# Substitutions in an antibody Fv against a Leuconostoc Xre-family regulator

The target was an Xre-family transcriptional regulator from Leuconostoc.

Target sequence: MTLKINEKIDEKLNRINKTWYWLSKKSGISLGTLYPIKSGARTQITFSTMEKIADALDVSLDEFRTKK

Starting Fv, with heavy chain (HC) and light chain (LC) each numbered sequentially: VH: QVQLVQSGAEVKKPGASVKVSCKASGYTLTTYVTNWMRQAPGQGLEWMGWISDGESLTTYADKFQGRVTFTLDTSISTAYMELSRLRSDDTAVYYCARGDLNFNTIVFEYWGQGTLVTVSS VL: DVVMTQSPLSLPVTLGQPASISCRSSQSLEEEDSLPDLHWYLQKPGQSPQLLIYLVSIRFSGVPDRFSGSGSGTDFTLKISRVEAEDVGVYYCMQDFKPPSTFGQGTKLEIK

Modelled complex:
């Protein structure tokens, strides 16, 4: 089974023992943007938003690829 | 059970410093972001900033930059706010609150009981 | 800084009647395809603030459904369909869209 983007983000947050609120503050992405991503209501995320998430988590964007 | 218990009321003179403690129980302090707010008598709430992971990940509101310091002592699960060069208009109730984002909880669900700091000559 | 302006500042209400509180921000609290970062708190006398509604309209767990929120952009409203005695206190809107987080001045709800 392939993890959805919100589940991949959850997995990485759990590994560093942090929350989505922490991600909002670390990345500078608003709570109103992250909440629909977290809930799964928004599955298409802009490249800019993904860059901010990856930078905050200190991981490569490749960690979020589903087809490579 | 999640709980935030703050230190008792303090009376200070202008120019002094105050250090308010916020003891967290029921969760790991560094997992969450601790926010600090204050409320002057008869007035509304004012956000002061937040801390995660000790001093290395901290934000202060511009108004308090240079006068406020947030710290954590994880060995006793306690967050601290220290405000220096106190003025009479720093008289307020100071609150700590835990920030969170999940399906049932978002933005400051848990608050400390408040700490009254009075600055008077 | 984003300025949050509440209206009215004092709201006497008869028990069982509706109440409505307005909150206006000096700039939009949302991006395209996002929820506005607007939250509502109630501070009962002698207590710490408690969360009522987050992201405009989502009720916090345990909050009665007589409380509802609406709005977008810069204009937001909290409504209480039937005011009860336990609803007395000061209501604050708060934005967490752009640092620093800022609160409205508060609306004091009283039973008349």
């Amino acid at each position: 089974m392939t993890l959805k983007i919100n589940e991949k983000i959850d997995e990485k947050l759990n590994r560093i023992n942090k929350t989505w609120y922490w991600l909002s503050k670390k990345s500078g992405i608003s709570l109103g943007t992250l909440y629909p991503i977290k809930s799964g209501a928004r599955t298409q995320i802009t490249f800019s938003t993904m860059e901010k998430i990856a930078d905050a988590l200190d991981v490569s964007l490749d960690e979020f690829r589903t087809k490579k | 059970q999640v709980q935030l218990v703050q230190s008792g009321a303090e009376v200070k003179k202008p120019g002094a410093s105050v250090k308010v403690s916020c003891k967290a129980s029921g969760y790991t302090l560094t997992t969450y972001v601790t926010n600090w707010m204050r409320q002057a008598p008869g007035q509304g709430l004012e956000w002061m900033g937040w801390i995660s992971d000790g001093e290395s990940l901290t934000t202060y509101a511009d108004k308090f930059q240079g006068r406020v310091t947030f710290t954590l002592d994880t060995s006793i699960s306690t967050a601290y706010m220290e405000l220096s060069r106190l003025r009479s208009d720093d008289t307020a109730v100071y609150y700590c609150a835990r920030g969170d984002l999940n399906f049932n909880t978002i933005v400051f669900e848990y608050w400390g009981q408040g700490t009254l700091v009075t600055v008077s000559s | 800084d984003v300025v949050m302006t509440q209206s009215p500042l004092s709201l006497p209400v008869t028990l069982g009647q509706p109440a409505s509180i307005s909150c206006r921000s000096s700039q939009s609290l949302e991006e395209e395809d996002s929820l506005p970062d607007l939250h509502w708190y109630l501070q009962k006398p002698g207590q710490s603030p408690q969360l009522l509604i987050y992201l405009v309209s989502i009720r916090f767990s345990g909050v009665p459904d007589r409380f509802s929120g609406s709005g977008s952009g810069t204009d937001f409203t909290l409504k209480i369909s039937r005011v009860e005695a336990e609803d007395v206190g000061v209501y604050y809107c708060m934005q967490d869209f752009k640092p620093p987080s800022t609160f409205g001045q508060g609306t004091k709800l009283e039973i008349k």

None of these binders was made or assayed, and every structure and binding effect is a prediction.

1. HC T31S with HC D100F sharply decreased predicted affinity relative to the starting design. HC T31 had hydrogen-bonded to target N17 and rested against it, while HC D100 had only grazed target T19 and Y21. The variant could not be placed reliably, so the lost threonine methyl and the bulky new ring both remained suspects.

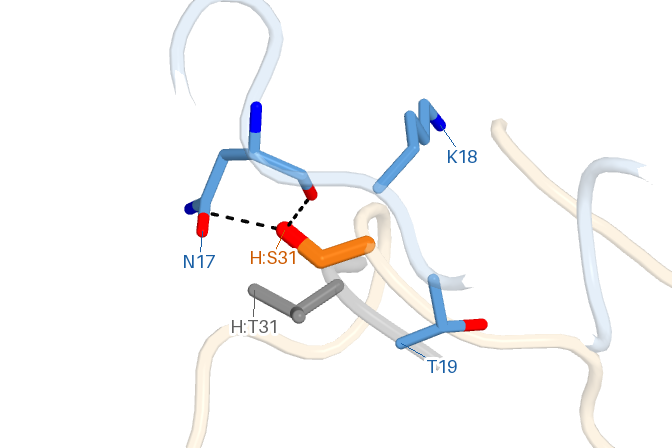
HC T31S with target N17, K18 and T19, with the old side chain in gray, the new one in orange and target residues in blue. Throughout, dashed lines are the polar contacts of just the one model drawn; a bond that most other predictions lack is treated as absent in the text.

2. LC E31T with LC I58V underperformed the starting design in silico. LC E31 had hydrogen-bonded to target T33, and LC I58 had leaned on target Y35. Neither shorter replacement held a contact, suggesting that reach mattered at these positions. LC F97 also came away from target S30.

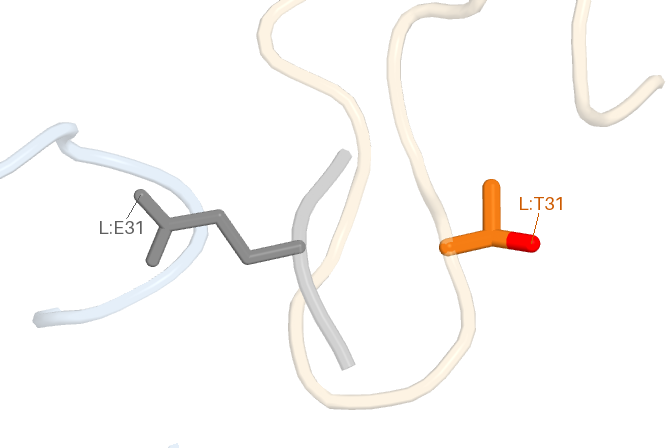
LC E31T, with the old binder superimposed on the new pose and no target residue near enough to draw.

3. Predicted binding was weaker with HC W50E and LC D96V. The original residues had converged on target K25, the tryptophan by packing and the aspartate through a salt bridge. A glutamate might in principle have supplied a new partner for the lysine, but no dependable pose emerged to support that idea.

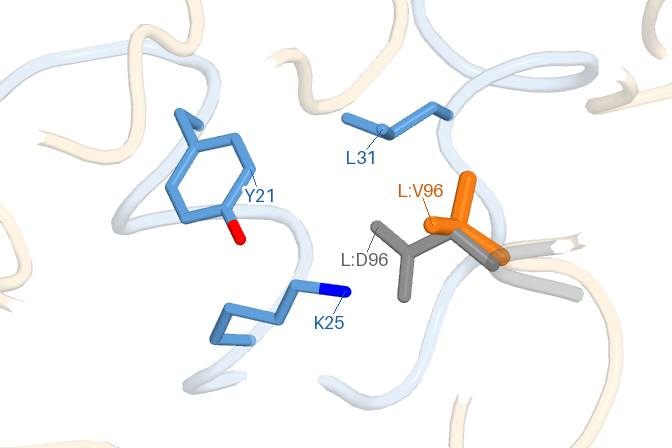
LC D96V superimposed on the earlier pose, with target Y21, K25 and L31.

4. HC F103I with LC D37M was predicted to be strongly deleterious. HC F103 had merely brushed target Y35 and K38, whereas LC D37 had hydrogen-bonded to the backbone of target L31 and G32 and packed against L31. Methionine cannot match a carboxylate as a partner for backbone amides, making it the likelier cause, although the variant's pose was uncertain.

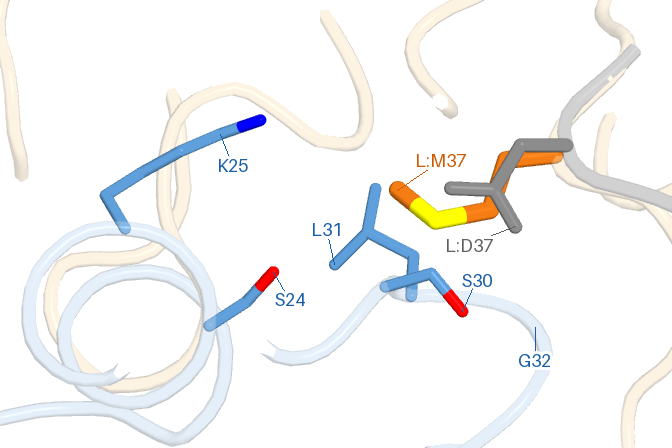
LC D37M superimposed on the earlier pose, with target S24, K25, S30, L31 and G32.

5. HC W50D with LC L35Q gave much weaker predicted binding, leaving the starting design as the incumbent. HC W50 had lain against target K25, and LC L35 against target G32 and Y35, with a main-chain hydrogen bond to G32. Glutamine could in principle keep that bond, so lost nonpolar packing was a plausible explanation, with no reliable pose to confirm it.

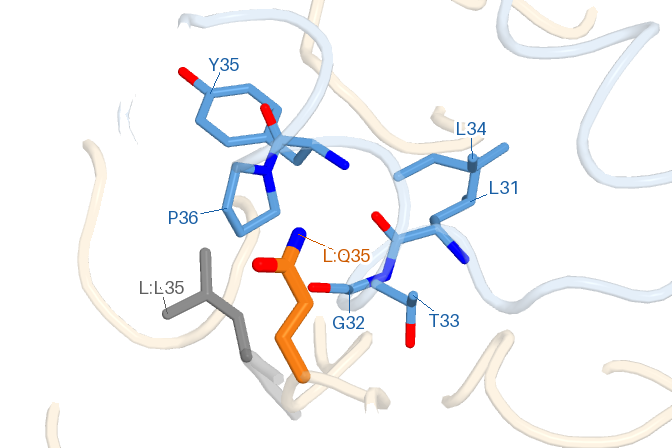
LC L35Q superimposed on the earlier pose, with target L31, G32, T33, L34, Y35 and P36.

6. HC V33I with HC L101S increased predicted affinity, and both were carried forward. The longer isoleucine kept the valine's contacts with target Y21 and W22 and also reached K25. The serine gave up the leucine's packing against target W20, Y21, Y35 and K38, but neighbouring HC D100 now hydrogen-bonded to target T19 and settled against Y21. The gain could have come from better filling at HC 33, an adjustment of CDR-H3, or both.

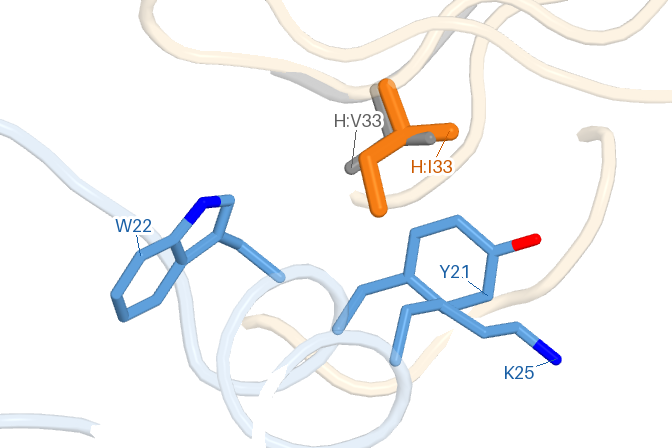
HC V33I with target Y21, W22 and K25.

7. HC T31I with LC D37R underperformed the new incumbent by a wide margin in silico. Isoleucine lacked the hydroxyl suited to bonding with target N17, and arginine put a long cation where an aspartate had engaged the backbone of target L31 and G32. Either could have accounted for the result, as the model found no convincing placement.

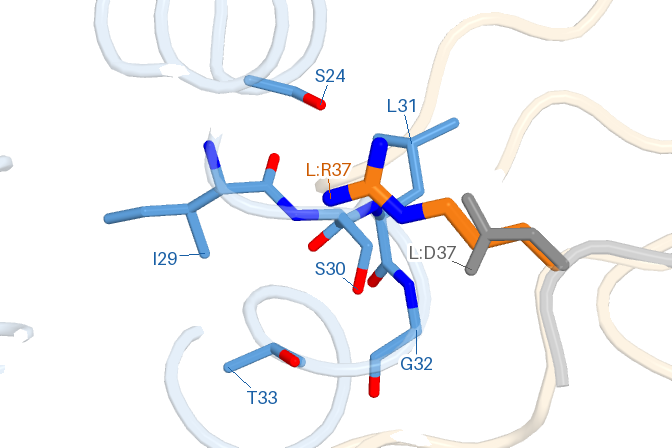
LC D37R superimposed on the earlier pose, with target S24, I29, S30, L31, G32 and T33.

8. Predicted affinity fell steeply with HC D100W and HC N104K. In the incumbent, HC D100 hydrogen-bonded to target T19 and the backbone of Y21, a polar arrangement that an indole would be unlikely to preserve. HC N104 lay at the fringe of target K38, where a lysine might have been repelled. The pose was too uncertain to check either inference.

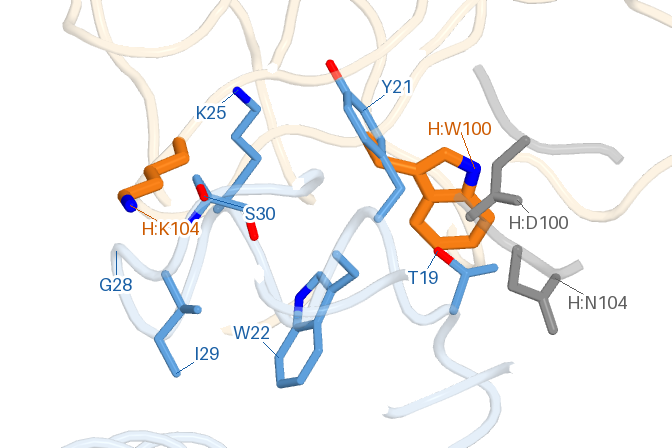
HC D100W and HC N104K superimposed on the earlier pose, with target residues including T19, Y21, W22 and K25.

9. HC S52R with HC N104D was predicted to be highly deleterious. HC S52 had hydrogen-bonded to target W22, and arginine brought bulk and positive charge to a lysine-rich part of the target. An aspartate near target K38 looked reasonable on charge alone, but any benefit was outweighed. The variant had no well-defined binding mode.

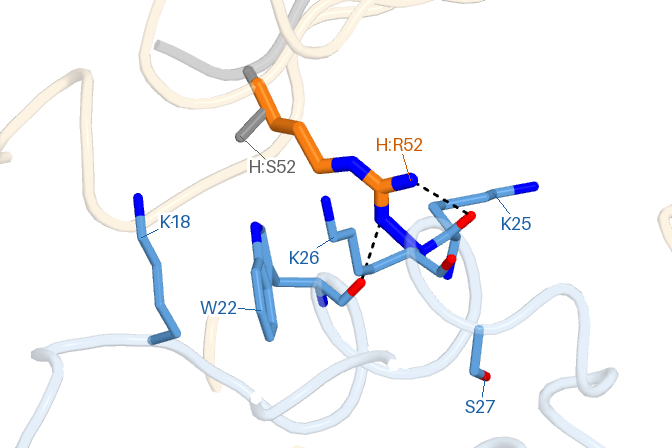
HC S52R with target K18, W22, K25, K26 and S27.

10. With HC T30E and LC D37S, predicted binding was far weaker. HC T30 had bonded to target K18 through its backbone, which a new side chain need not disturb. Suspicion therefore fell more on the serine, shorter than aspartate and uncharged, as a partner for the backbone of target L31 and G32. The new contacts could not be assigned with confidence.

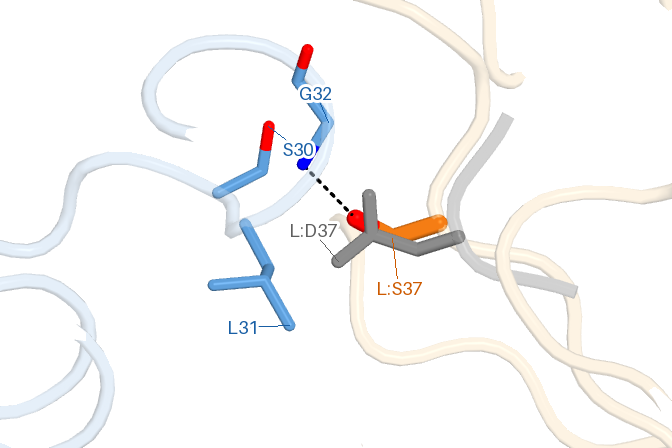
LC D37S with target S30, L31 and G32.

11. HC N35W with LC S34Y decreased predicted affinity. The tryptophan retained a hydrogen bond to target Y21, and the tyrosine extended the serine's packing on target T33 to include R42. LC D96 gained a hydrogen bond to target Y21, while HC V107 lost its contact with target L31. These contacts did not readily explain the decline, though the larger rings may have shifted the fit.

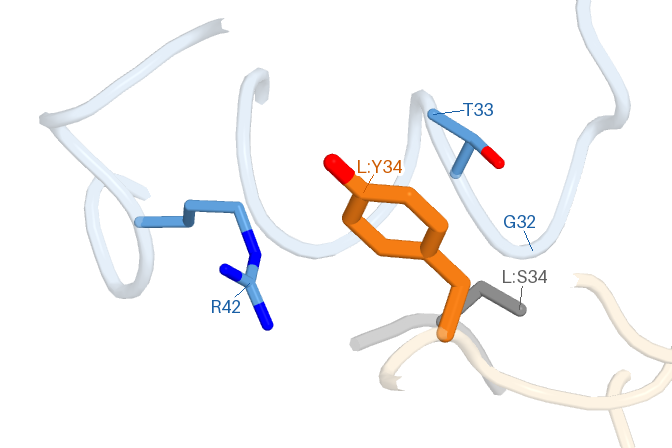
LC S34Y with target G32, T33 and R42.

12. HC N104R with LC S34L markedly underperformed in silico. The asparagine had only skimmed target K38, the serine had sat against target T33, and the variant gave no trustworthy pose. Leucine may have crowded CDR-L1. Repulsion by target K38 could not be a general explanation at HC 104, since aspartate, like lysine and arginine, had appeared there in a much poorer variant.

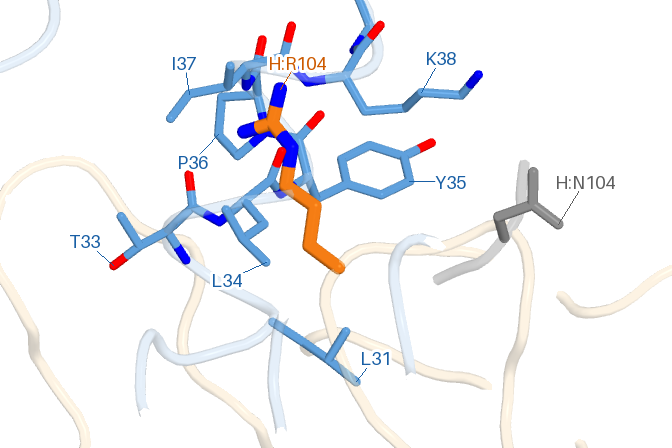
HC N104R superimposed on the earlier pose, with target residues including L31, Y35, K38 and S39.

13. HC N35P with LC D37S greatly weakened predicted binding. Proline removed the amide that had hydrogen-bonded to target Y21 and may have distorted its own strand. Serine again removed the carboxylate facing target L31 and G32. With both changes potentially disruptive and the pose unresolved, their effects could not be separated.

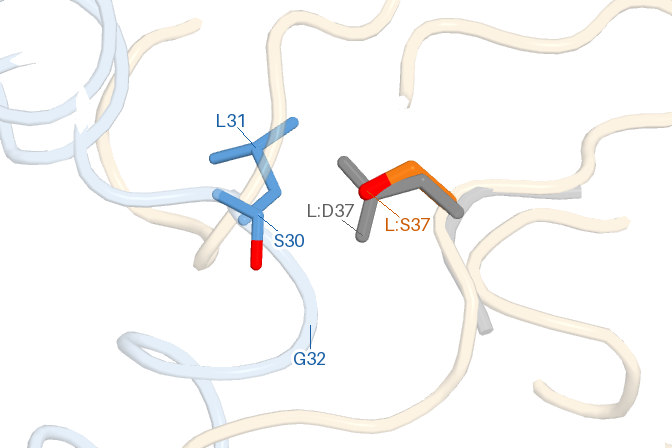
LC D37S superimposed on the earlier pose, with target S30, L31 and G32.

14. HC T30S with LC D37G produced a large decrease in predicted affinity. The HC substitution was conservative and should have permitted the backbone bond to target K18, whereas glycine left no side chain to engage target L31 and G32. No reliable complex was obtained, but methionine, arginine, serine and glycine at LC 37 had now all accompanied large losses, which pointed to a need for the aspartate.

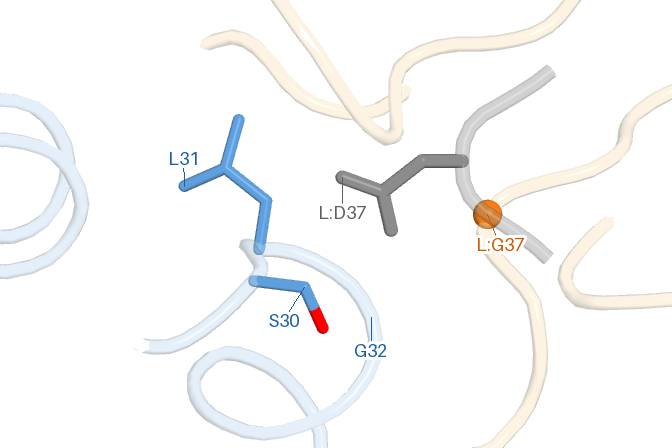
LC D37G with target S30, L31 and G32.

15. HC I106L with LC F97T was predicted to be deleterious. The leucine packed against target L31 and Y35, where isoleucine had only grazed Y21, but the threonine lost the phenylalanine's contact with target S30. LC E31 switched its hydrogen bond from target T33 to S30, and LC S34 gained bonds to target S30 and the T33 backbone. Meanwhile HC D100 lost its bond to target T19, and HC V107 left target L31. The new contacts apparently did not repay those surrendered.

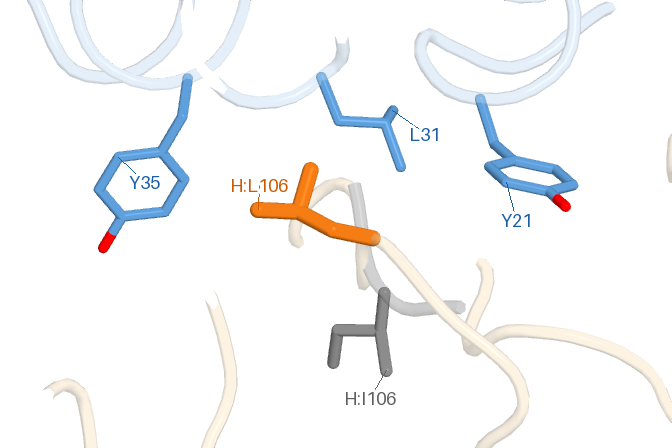
HC I106L with target Y21, L31 and Y35.

16. HC S52D with LC S34G outperformed the incumbent in silico and replaced it. The aspartate kept the hydrogen bond to target W22 and added a salt bridge to K18, a charge match consistent with the poor showing of the arginine variant. Glycine reduced the packing on target T33 to a glancing contact. Elsewhere, HC S56 bonded to target K26, HC L57 reached target K25 and LC E31 bonded to target S30, while LC L55 lost target L31. The salt bridge was an attractive explanation, but a more accommodating CDR-L1 could also have contributed.

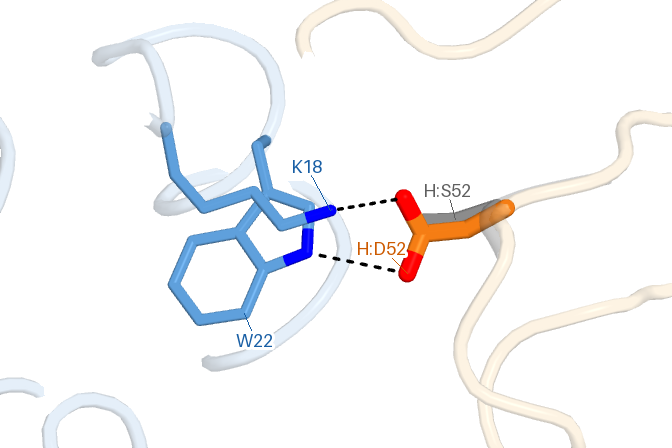
HC S52D with target K18 and W22.

17. Predicted binding weakened with HC D53P and HC L57D. Proline gave up a salt bridge to target K18. The new aspartate formed one with target K26, but at the expense of the leucine's packing across W22, K25 and K26, and HC S56 lost its bond to target K26. An ion pair seemed insufficient compensation for losing both an existing pair and a nonpolar contact surface.

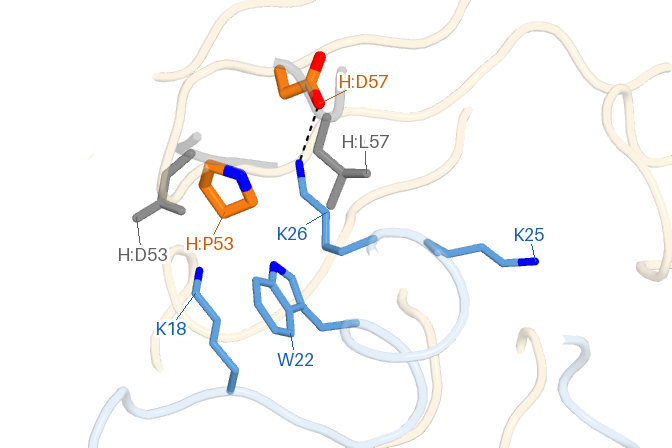
HC L57D and HC D53P with target K18, W22, K25 and K26.

18. HC T34I with HC G54D was predicted to be beneficial, and both were kept. Neither original residue had made a steady contact with the target. The aspartate formed a salt bridge with target K26, this time with HC D53 and HC L57 intact, although the bond from HC S56 to that lysine was lost. HC I34 made no steady contact either, so any contribution from it was presumably indirect.

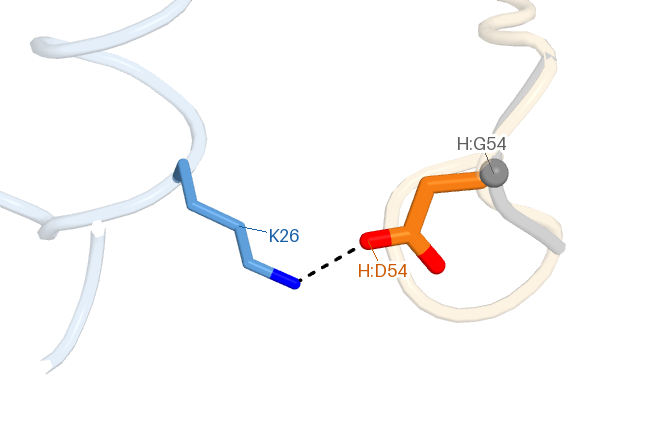
HC G54D with target K26.

The best design was variant 18, which carried HC V33I, T34I, S52D, G54D and L101S together with LC S34G. Its predicted binding was far stronger than that of the starting Fv, and its interface was modelled with moderate confidence.

Final Fv: VH: QVQLVQSGAEVKKPGASVKVSCKASGYTLTTYIINWMRQAPGQGLEWMGWIDDDESLTTYADKFQGRVTFTLDTSISTAYMELSRLRSDDTAVYYCARGDSNFNTIVFEYWGQGTLVTVSS VL: DVVMTQSPLSLPVTLGQPASISCRSSQSLEEEDGLPDLHWYLQKPGQSPQLLIYLVSIRFSGVPDRFSGSGSGTDFTLKISRVEAEDVGVYYCMQDFKPPSTFGQGTKLEIK

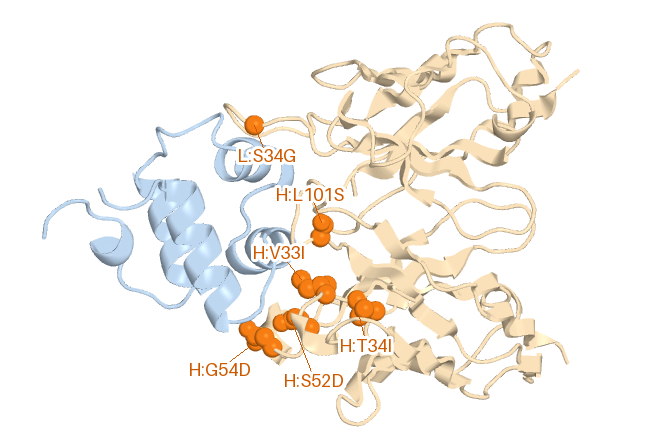
The whole final complex, with the target in pale blue, the binder in pale orange and side chains that differ from the start as orange spheres.

The predictions favored acidic side chains facing the target's lysines: HC D52 and D53 at target K18, HC D54 at target K26, and LC D96 at target K25. They also favored nonpolar packing alongside those charges, with HC I33, W50 and L57 together covering target Y21, W22, K25 and K26. Small polar residues bordered this patch, with HC T31 bonding to target N17 and HC N35 to target Y21.

Along target S30 to Y35, the clearest preference was for keeping LC D37 against the backbone of target L31 and G32. Around it, the favored design had a long polar side chain at LC E31 for target S30 and T33, an aromatic at LC F97 for target S30, and aliphatic residues at LC L35 and HC I106 for target G32 and L31, respectively. LC Y54, L55 and I58 provided a hydrophobic surface for target Y35.

The predictions argued against replacing LC D37, putting large side chains at LC 34 or aromatics at HC 100, and introducing arginine at HC 52 or either charge at HC 104. Because substitutions always came in pairs, each of these preferences is an inference. Added acids featured in improved variants when they replaced a small residue beside a target lysine, and in poorer ones when they displaced a packing residue such as HC W50 or HC L57.